# A nanobody against the heat shock protein HslJ

A leucine on a loop of the heat shock protein HslJ from Hasllibacter halocynthiae lies at the center of the site addressed by this nanobody (VHH). The structures and outcomes described here are all computational predictions, and none comes from an experiment.

Target sequence: MRYLTLAVSMALAGCAATSEGETSLVGLWTVTEIGGAAPAGEEPAELGFAEDGALSGSTGCNRVLGTWVAEGGTLNIEQPGTTMRLCAPAAMEQERRFLDIVATVETWGVEDGVLVIAGPEGTIRAVR

Starting nanobody: QVQLVESGGGLVQAGGSLRLSCAASGRSISDFTQGWFRQAPGKEREFVAVVDRLDDSTDYAHSVKGRFTISRDNAKNTVYLQMNSLKPEDTAVYYCAVRERLGPISFKIYWGQGTQVTVSS

Modelled complex:
């Protein structure tokens, strides 16, 4: 179960802002926070979770690929890989934080329309 | 493990051209994605151009597209930036950089010391 939602079946109670599909990881999420910092640079950071288990995304510098598995509130991202372009220094520093978090992620949840993924290297927050 | 030394900077009038070189030593540049960056006084360092390690595709900052060309010569272990139609806003210290993959999501970046380009009106 998602620890966020003990819901209580009460997906309706207290989750008004979550709209349909907000308790689901599937979809494309625009990142709003990486390791405690707002995204830097001109290009957005993103995470996409496809129904078939494919992970896609962007660090704000490079594209990200991999696979994902989620059970209850747990999330595991496997075989992450990226492209290798050079970007502005702030975007590449952000990329390091992004990838460290993604490679070590342990949990996910959605609250009030905000995806939170977390693990020992930190937290990413995102909206769709 | 790789050392990068830029050269070719200098003073040039608007509309002129310069060719920057980045000589690498210690390792072959074929092991890296290579790029050029610049930093104007009081501004953050910005991306200028990149050439992909594998397929030689290139990309450029919008402000220089059509005027600048990145290239490389593996035999001379050197990366170039041809800068044409220079404008005063191109005035900056230009840095060569290379990026190597250490693992699927792990990288290392090496920077040169920079070369000054000054474009006068």
């Amino acid at each position: 179960m998602r620890y966020l939602t003990l819901a209580v079946s009460m997906a309706l109670a207290g989750c008004a802002a979550t709209s349909e599909g907000e308790t689901s990881l599937v979809g494309l999420w625009t990142v709003t926070e990486i390791g405690g910092a707002a995204p830097a640079g001109e290009e957005p950071a993103e995470l996409g979770f496809a129904e078939d288990g494919a992970l896609s995304g962007s660090t704000g510098c490079n594209r990200v690929l991999g696979t994902w598995v989620a059970e209850g509130g747990t999330l595991n991202i496997e075989q992450p890989g990226t492209t290798m372009r050079l970007c502005a220094p702030a975007a590449m520093e952000q990329e390091r934080r992004f990838l460290d978090i993604v490679a070590t992620v342990e949990t996910w949840g959605v609250e009030d329309g905000v995806l939170v993924i977390a693990g020992p290297e930190g937290t990413i927050r995102a909206v769709r | 493990q790789v050392q990068l030394v830029e050269s070719g900077g200098g003073l040039v009038q608007a509309g002129g051209s310069l060719r920057l070189s980045c000589a690498a030593s210690g390792r072959s540049i074929s092991d890296f994605t290579q790029g050029w960056f610049r930093q104007a006084p009081g501004k953050e360092r910005e991306f200028v151009a990149v050439v992909d390690r594998l397929d030689d595709s290139t990309d450029y900052a919008h402000s220089v597209k059509g005027r600048f060309t990145i290239s490389r010569d593996n035999a001379k272990n050197t990366v170039y930036l041809q800068m044409n139609s220079l404008k005063p806003e191109d005035t900056a210290v230009y840095y060569c950089a290379v990026r190597e993959r250490l693992g699927p999501i792990s990288f290392k970046i090496y920077w040169g010391q920079g070369t000054q380009v000054t474009v006068s009106s």

Residues are numbered sequentially along each chain, not by an antibody scheme. The leucine, target L86, touches binder T33, F37, V50, R99 and I109. Its loop neighbors M84 and R85 offer backbone hydrogen bonds, while target M92, E95 and L99 lie on an adjoining helical surface. Each mutant is built on the current lead and compared with it, beginning with the starting nanobody.

## CDR3 and its base

Q34L/R99K/I105S/F107L alters CDR1 and CDR3. Binder Q34 grazes target L86, I105 rests against target P80, G81 and L99, and F107 against target M84. Binder R99 touches target M84 and L86, hydrogen-bonds to the R85 backbone and forms a salt bridge with E95. The calculation strongly disfavors this mutant and finds no reliable bound arrangement. Serine would give up the nonpolar contacts of I105, a plausible cause, though the mutations are not separated.

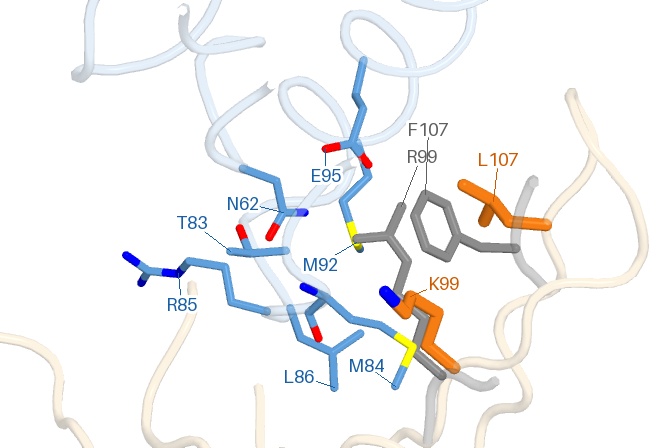
R99K and F107L, overlaid on the earlier binding geometry near target M84, R85, L86 and E95, with old side chains gray, new ones orange and target residues blue. Throughout, dashed lines are the polar contacts of just the one model drawn; the discussion ignores those that don't recur across predictions.

A97T changes a residue at the base of CDR3 that only brushes target L86. The result is a large predicted loss, again without a dependable model of the complex. The space beside the leucine may be too tight, or too nonpolar, for a branched side chain bearing a hydroxyl.

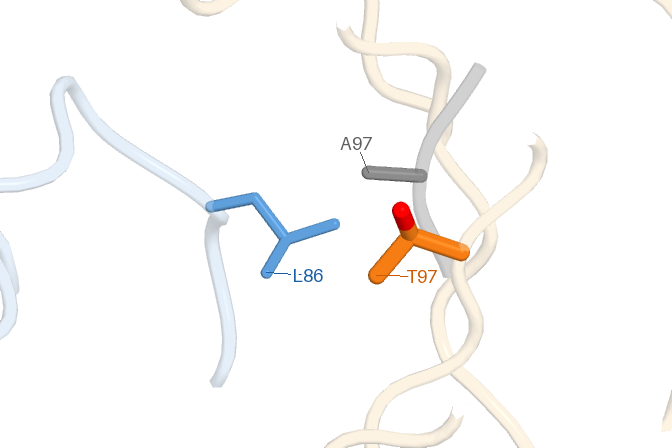
A97T beside target L86.

## CDR2 and the target methionine

In R53H/V98G/R101I, the original R53 lies against target M84, V98 has no persistent contact, and R101 hydrogen-bonds to the backbone of target T82. Computed binding goes down. H53 loses touch with the target, G98 lightly meets L86, and I101 trades the hydrogen bond for contact with M84. Binder F107 shifts from target M84 to E95, the salt bridge between binder D59 and target R85 disappears, and binder I109 leaves L86. The lost polar interactions may outweigh the new packing.

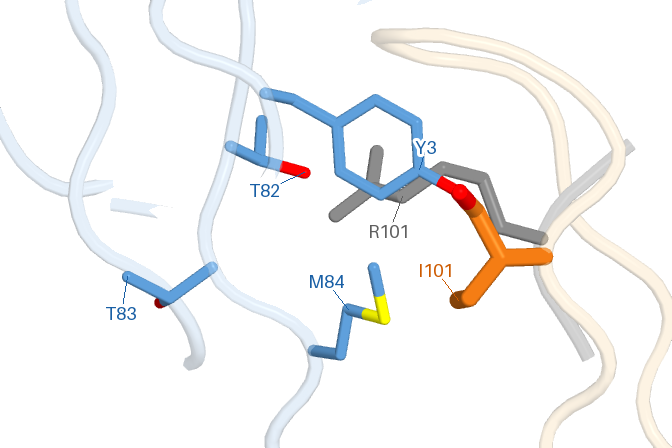
R101I near target T82, T83 and M84.

R53W changes only the CDR2 arginine that lies against target M84. It is predicted to strengthen binding and becomes the current lead. The tryptophan keeps the methionine contact, although binder I109 loses its contact with target L86. A broad aromatic ring probably suits the flexible, sulfur-containing side chain better than a charged arginine does.

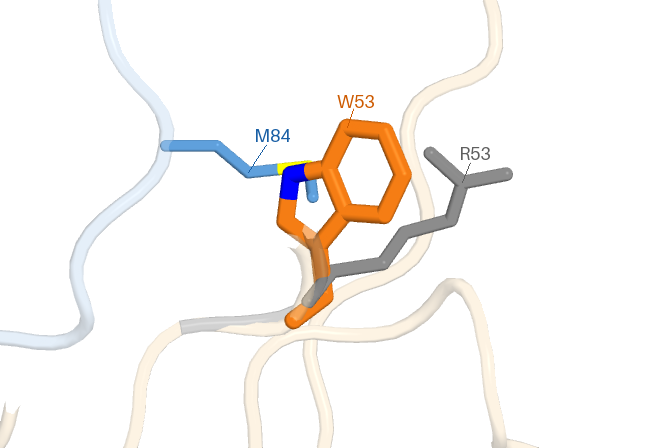
R53W beside target M84.

## CDR1 and CDR3 around the target leucine

T33S/Q34V/K108E comes next. Binder T33 hydrogen-bonds to the backbone of target M84 and touches M84, R85 and L86, whereas Q34 grazes L86 and K108 makes no lasting contact. This mutant is predicted to bind worse. S33 retains the hydrogen bond but not the packing, V34 remains marginal, and E108 stays off the target. Framework residue R45 also loses contact with target P89. Reduced packing could contribute, but no single mutation can be blamed.

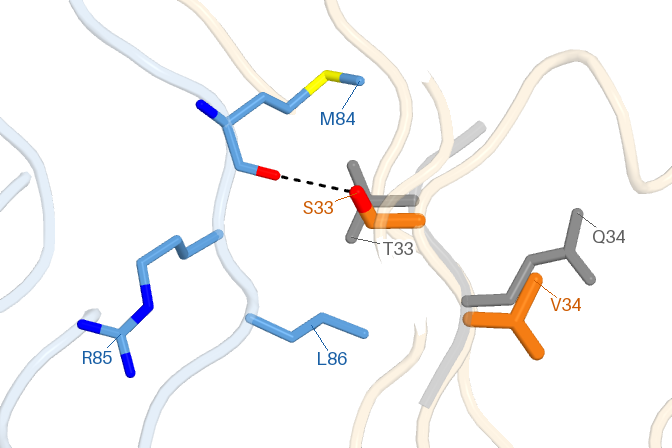
T33S and Q34V near target M84, R85 and L86.

A97V revisits the alanine at the edge of target L86. Computed binding falls sharply. Valine does press against the leucine, and binder F37 gains target A88, but binder R99 loses target M84. Since threonine and valine have similar shapes and both fare badly, branched bulk is a likelier problem than polarity. An added contact need not mean a better fit.

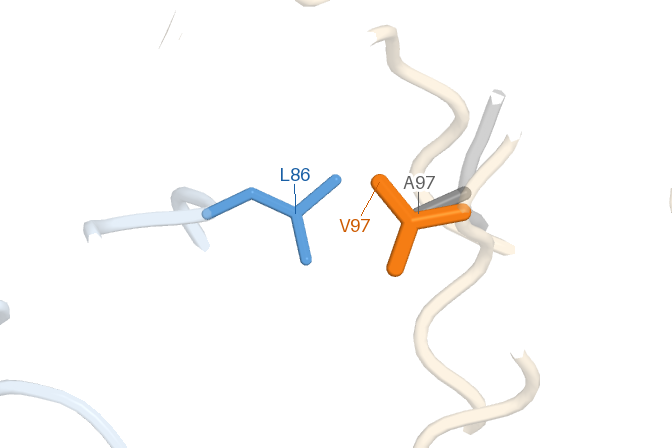
A97V beside target L86.

T33S/F107L/I109V shortens the threonine bonded to the target M84 backbone, the phenylalanine against M84 and the isoleucine against target M92. The calculation favors the combination, which is carried forward as the current lead. S33 keeps the hydrogen bond and touches L86, L107 still meets M84, and V109 reaches both L86 and M92. Binder A97, R99 and W111 gain contacts with target L86, M92 and P89, respectively, while binder R99 and R101 lose packing against M84. Smaller side chains may let the nanobody settle closer to the helix. T33S also occurs in a disfavored mutant, so its own contribution is unclear.

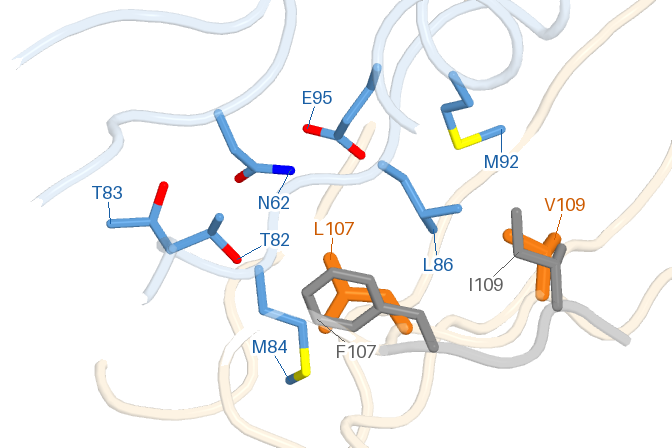
F107L and I109V among target M84, L86, M92 and E95.

S33W/Q34L/R99F replaces the serine bonded to the target M84 backbone, the glutamine skimming L86, and the arginine that engages target R85, L86, M92 and E95. Binding is predicted to weaken greatly, and no credible complex emerges. Phenylalanine can supply neither the hydrogen bond nor the salt bridge of R99, and tryptophan probably crowds the target loop.

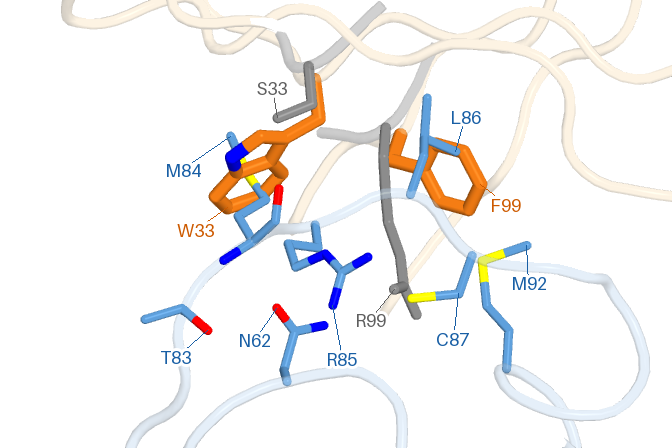
R99F and S33W, overlaid on the earlier binding geometry near target M84, R85, L86 and M92.

## The salt bridge and the surrounding loops

D56G/R99K/S106R changes two residues without stable target contacts, along with the arginine that bonds to the target R85 backbone and pairs with E95. Computed binding is essentially unchanged, and the current lead stays. K99 preserves both polar interactions and touches target M84, L86 and M92, while G56 and R106 remain uninvolved. Binder R101 gains a hydrogen bond to target T82 and W111 gains M92, but A97 loses L86. Lysine appears to be an adequate substitute, presumably because it also carries a positive charge on a long, flexible chain.

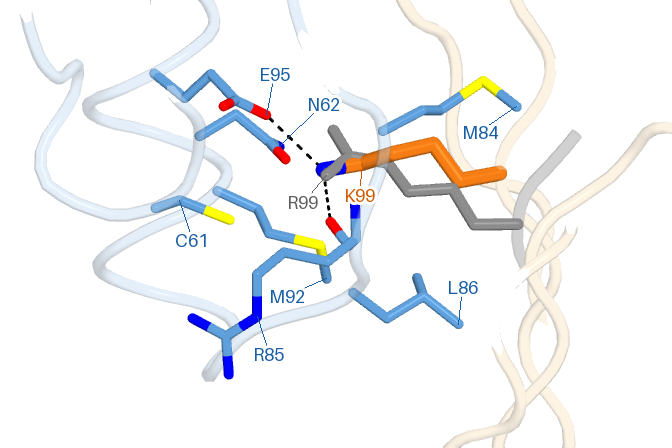
R99K near target M84, R85, L86, M92 and E95.

All the residues changed in S33R/G35P/A97R/R99K border target L86, with G35 making only slight contact. S33 and R99 also bond to the target backbone, and R99 pairs with E95. The calculation returns a large loss and cannot place the nanobody with confidence. Arginines at 33 and 97 probably overfill the space around the leucine, and proline at 35 may distort the binder's strand.

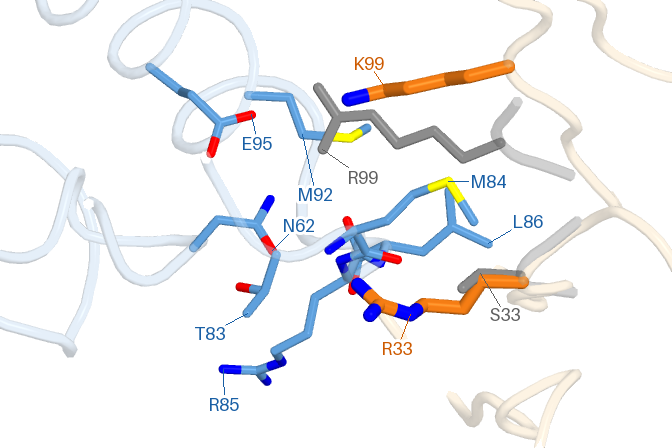
R99K and S33R, overlaid on the earlier binding geometry near target M84, R85, L86 and E95.

G35A/V50L/W53R/L107F enlarges the glycine and valine beside target L86 and restores the starting residues at two positions touching target M84. This mutant is predicted to bind much worse. A35 now contacts L86, L50 moves from L86 to R85, and R53 and F107 both meet M84. Binder A97 loses L86, binder R99 loses M92, and a backbone hydrogen bond between binder P104 and target T82 is gone. Crowding near the leucine may compound the reversal of the favorable R53W mutation.

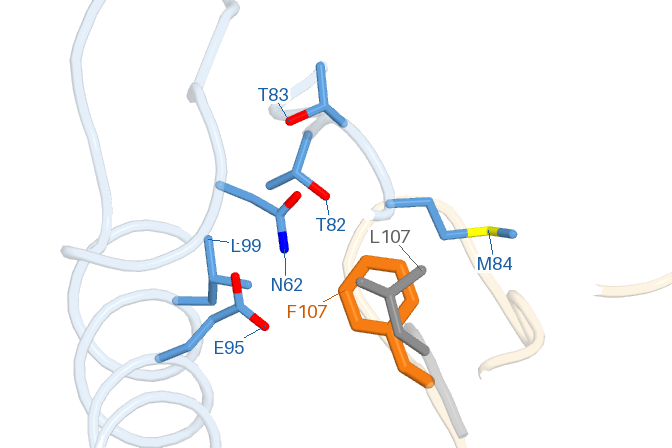
L107F near target T82, M84, E95 and L99.

L54R/D56G/V109I alters two CDR2 residues that lack steady target contacts and the valine touching target L86 and M92. A large predicted loss follows. R54 and G56 make no lasting contacts either, I109 keeps both partners, and binder A97 loses L86. These modest differences do not explain the size of the effect.

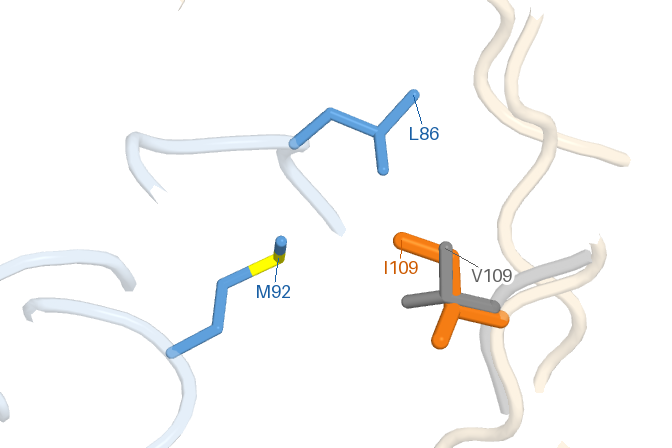
V109I beside target L86 and M92.

S33V/R99Y/V109Y removes the serine bonded to the target M84 backbone, the arginine paired with target E95, and the valine against L86 and M92. It is heavily disfavored by the calculation, with no trustworthy binding geometry. As in the mutant containing R99F, an aromatic ring replaces the positive charge at 99. The loss of the serine hydroxyl and the added bulk at 109 may also contribute.

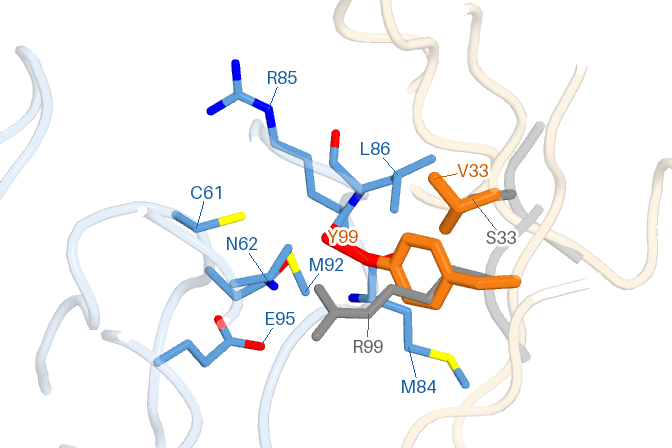
R99Y and S33V near target M84, R85, L86, M92 and E95.

## CDR1 and its neighbors along the target loop

In F32M/Q34L/L54F/R99K, the original F32 and Q34 skim target M84 and L86, respectively, and L54 has no steady contact. R99 bonds to the target R85 backbone, touches L86 and M92, and pairs with E95. The outcome is a predicted gain, making this mutant the current lead. K99 keeps the polar interactions and touches M84 and L86, while the other new residues remain peripheral. Binder R101 gains a hydrogen bond to target T82, I105 reaches target V102, and L107 reaches target L99. Binder F37 and A97 lose L86, and P104 loses its backbone bond to T82.

Better packing of CDR3 against the helix may account for the gain, though no mutation is isolated. Q34L, R99K and F107L now coexist in a favored design, which points to I105S as a likely liability in the first mutant, although the backgrounds differ.

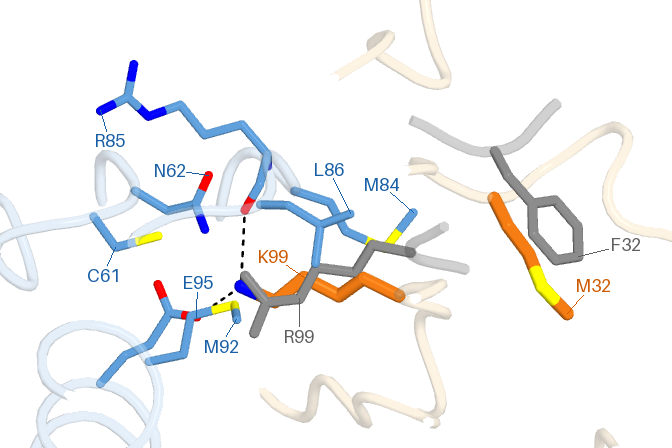
R99K and F32M near target M84, R85, L86, M92 and E95.

G35I/V50E/W53I changes the glycine just reaching target L86, the valine against it, and the tryptophan on target M84. Computed binding drops steeply, and the modelled complex becomes unreliable. Isoleucine probably crowds the leucine, glutamate would put a charge beside it, and the aromatic surface against the methionine is removed.

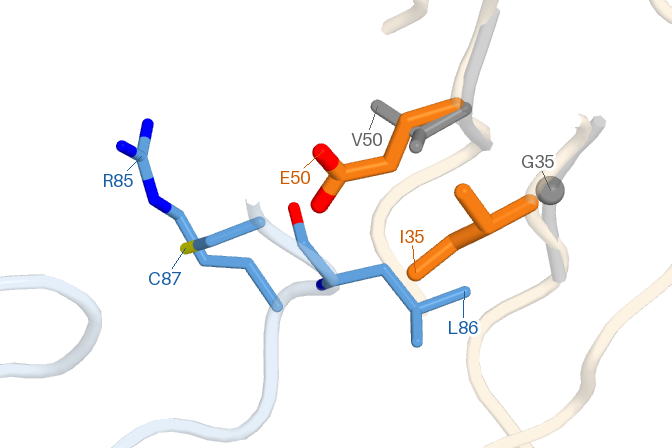
V50E and G35I, overlaid on the earlier binding geometry near target R85, L86 and C87.

S33L/L34T/L107M replaces the serine bonded to the target M84 backbone, the leucine grazing target L86, and the leucine touching target M84 and L99. Much weaker binding is predicted, with no convincing placement of the nanobody. Every mutant with tryptophan, arginine, valine or leucine at 33 fares badly, which suggests a need for a small hydroxyl-bearing residue, though each carries other mutations too.

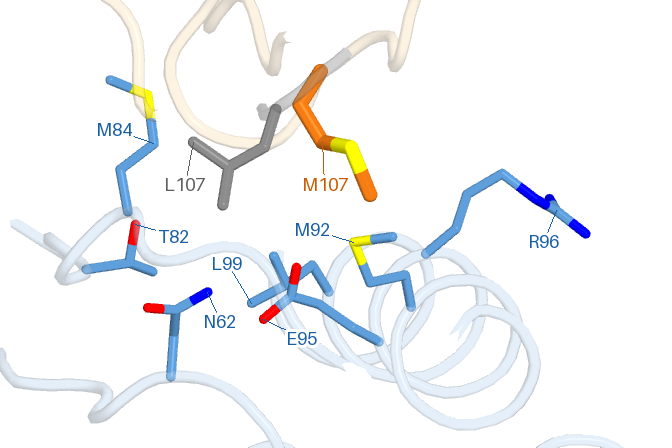
L107M, overlaid on the earlier binding geometry near target M84, M92, E95 and L99.

## The complex

The best design carries F32M/T33S/Q34L/R53W/L54F/R99K/F107L/I109V. It is predicted to bind far better than the starting nanobody, and its interface is modelled with confidence.

Final nanobody: QVQLVESGGGLVQAGGSLRLSCAASGRSISDMSLGWFRQAPGKEREFVAVVDWFDDSTDYAHSVKGRFTISRDNAKNTVYLQMNSLKPEDTAVYYCAVKERLGPISLKVYWGQGTQVTVSS

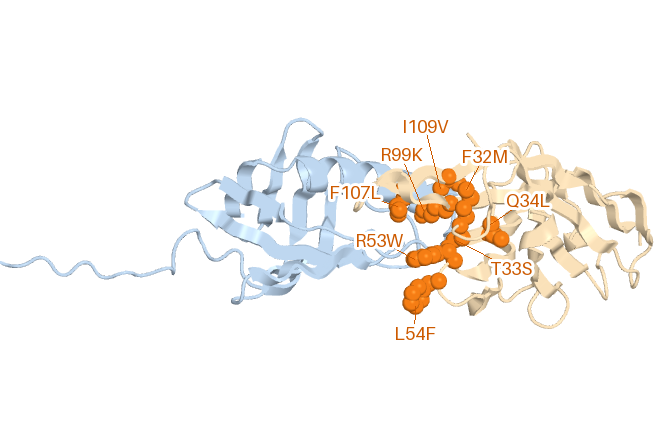
The whole final complex, with the target pale blue, the binder pale orange and side chains that differ from the start shown as orange spheres.

## What the predictions favor at this site

The predictions favor a close, uncrowded fit around target L86, with binder V50 against it and small residues, G35 and A97, alongside. Target M84 is best served by tryptophan at binder position 53, supported by L107. The polar contacts call for serine or threonine at 33 for the target M84 backbone, lysine or arginine at 99 for the R85 backbone and E95, and R101 for T82.

Nonpolar side chains cover the rest. Binder I105 meets target P80, L99, V102 and A103, L107 also meets target L99, and V109 meets M92. Framework residues F37 and W111 cover target P89 and M92, with R45 also resting on P89.

The clearest change to avoid is branched bulk at binder position 97, where single mutations give large predicted losses. Evidence from combined mutations also argues against enlarging G35 or V50, losing the hydroxyl at 33, placing an aromatic residue at 99, and replacing I105 with a small polar residue.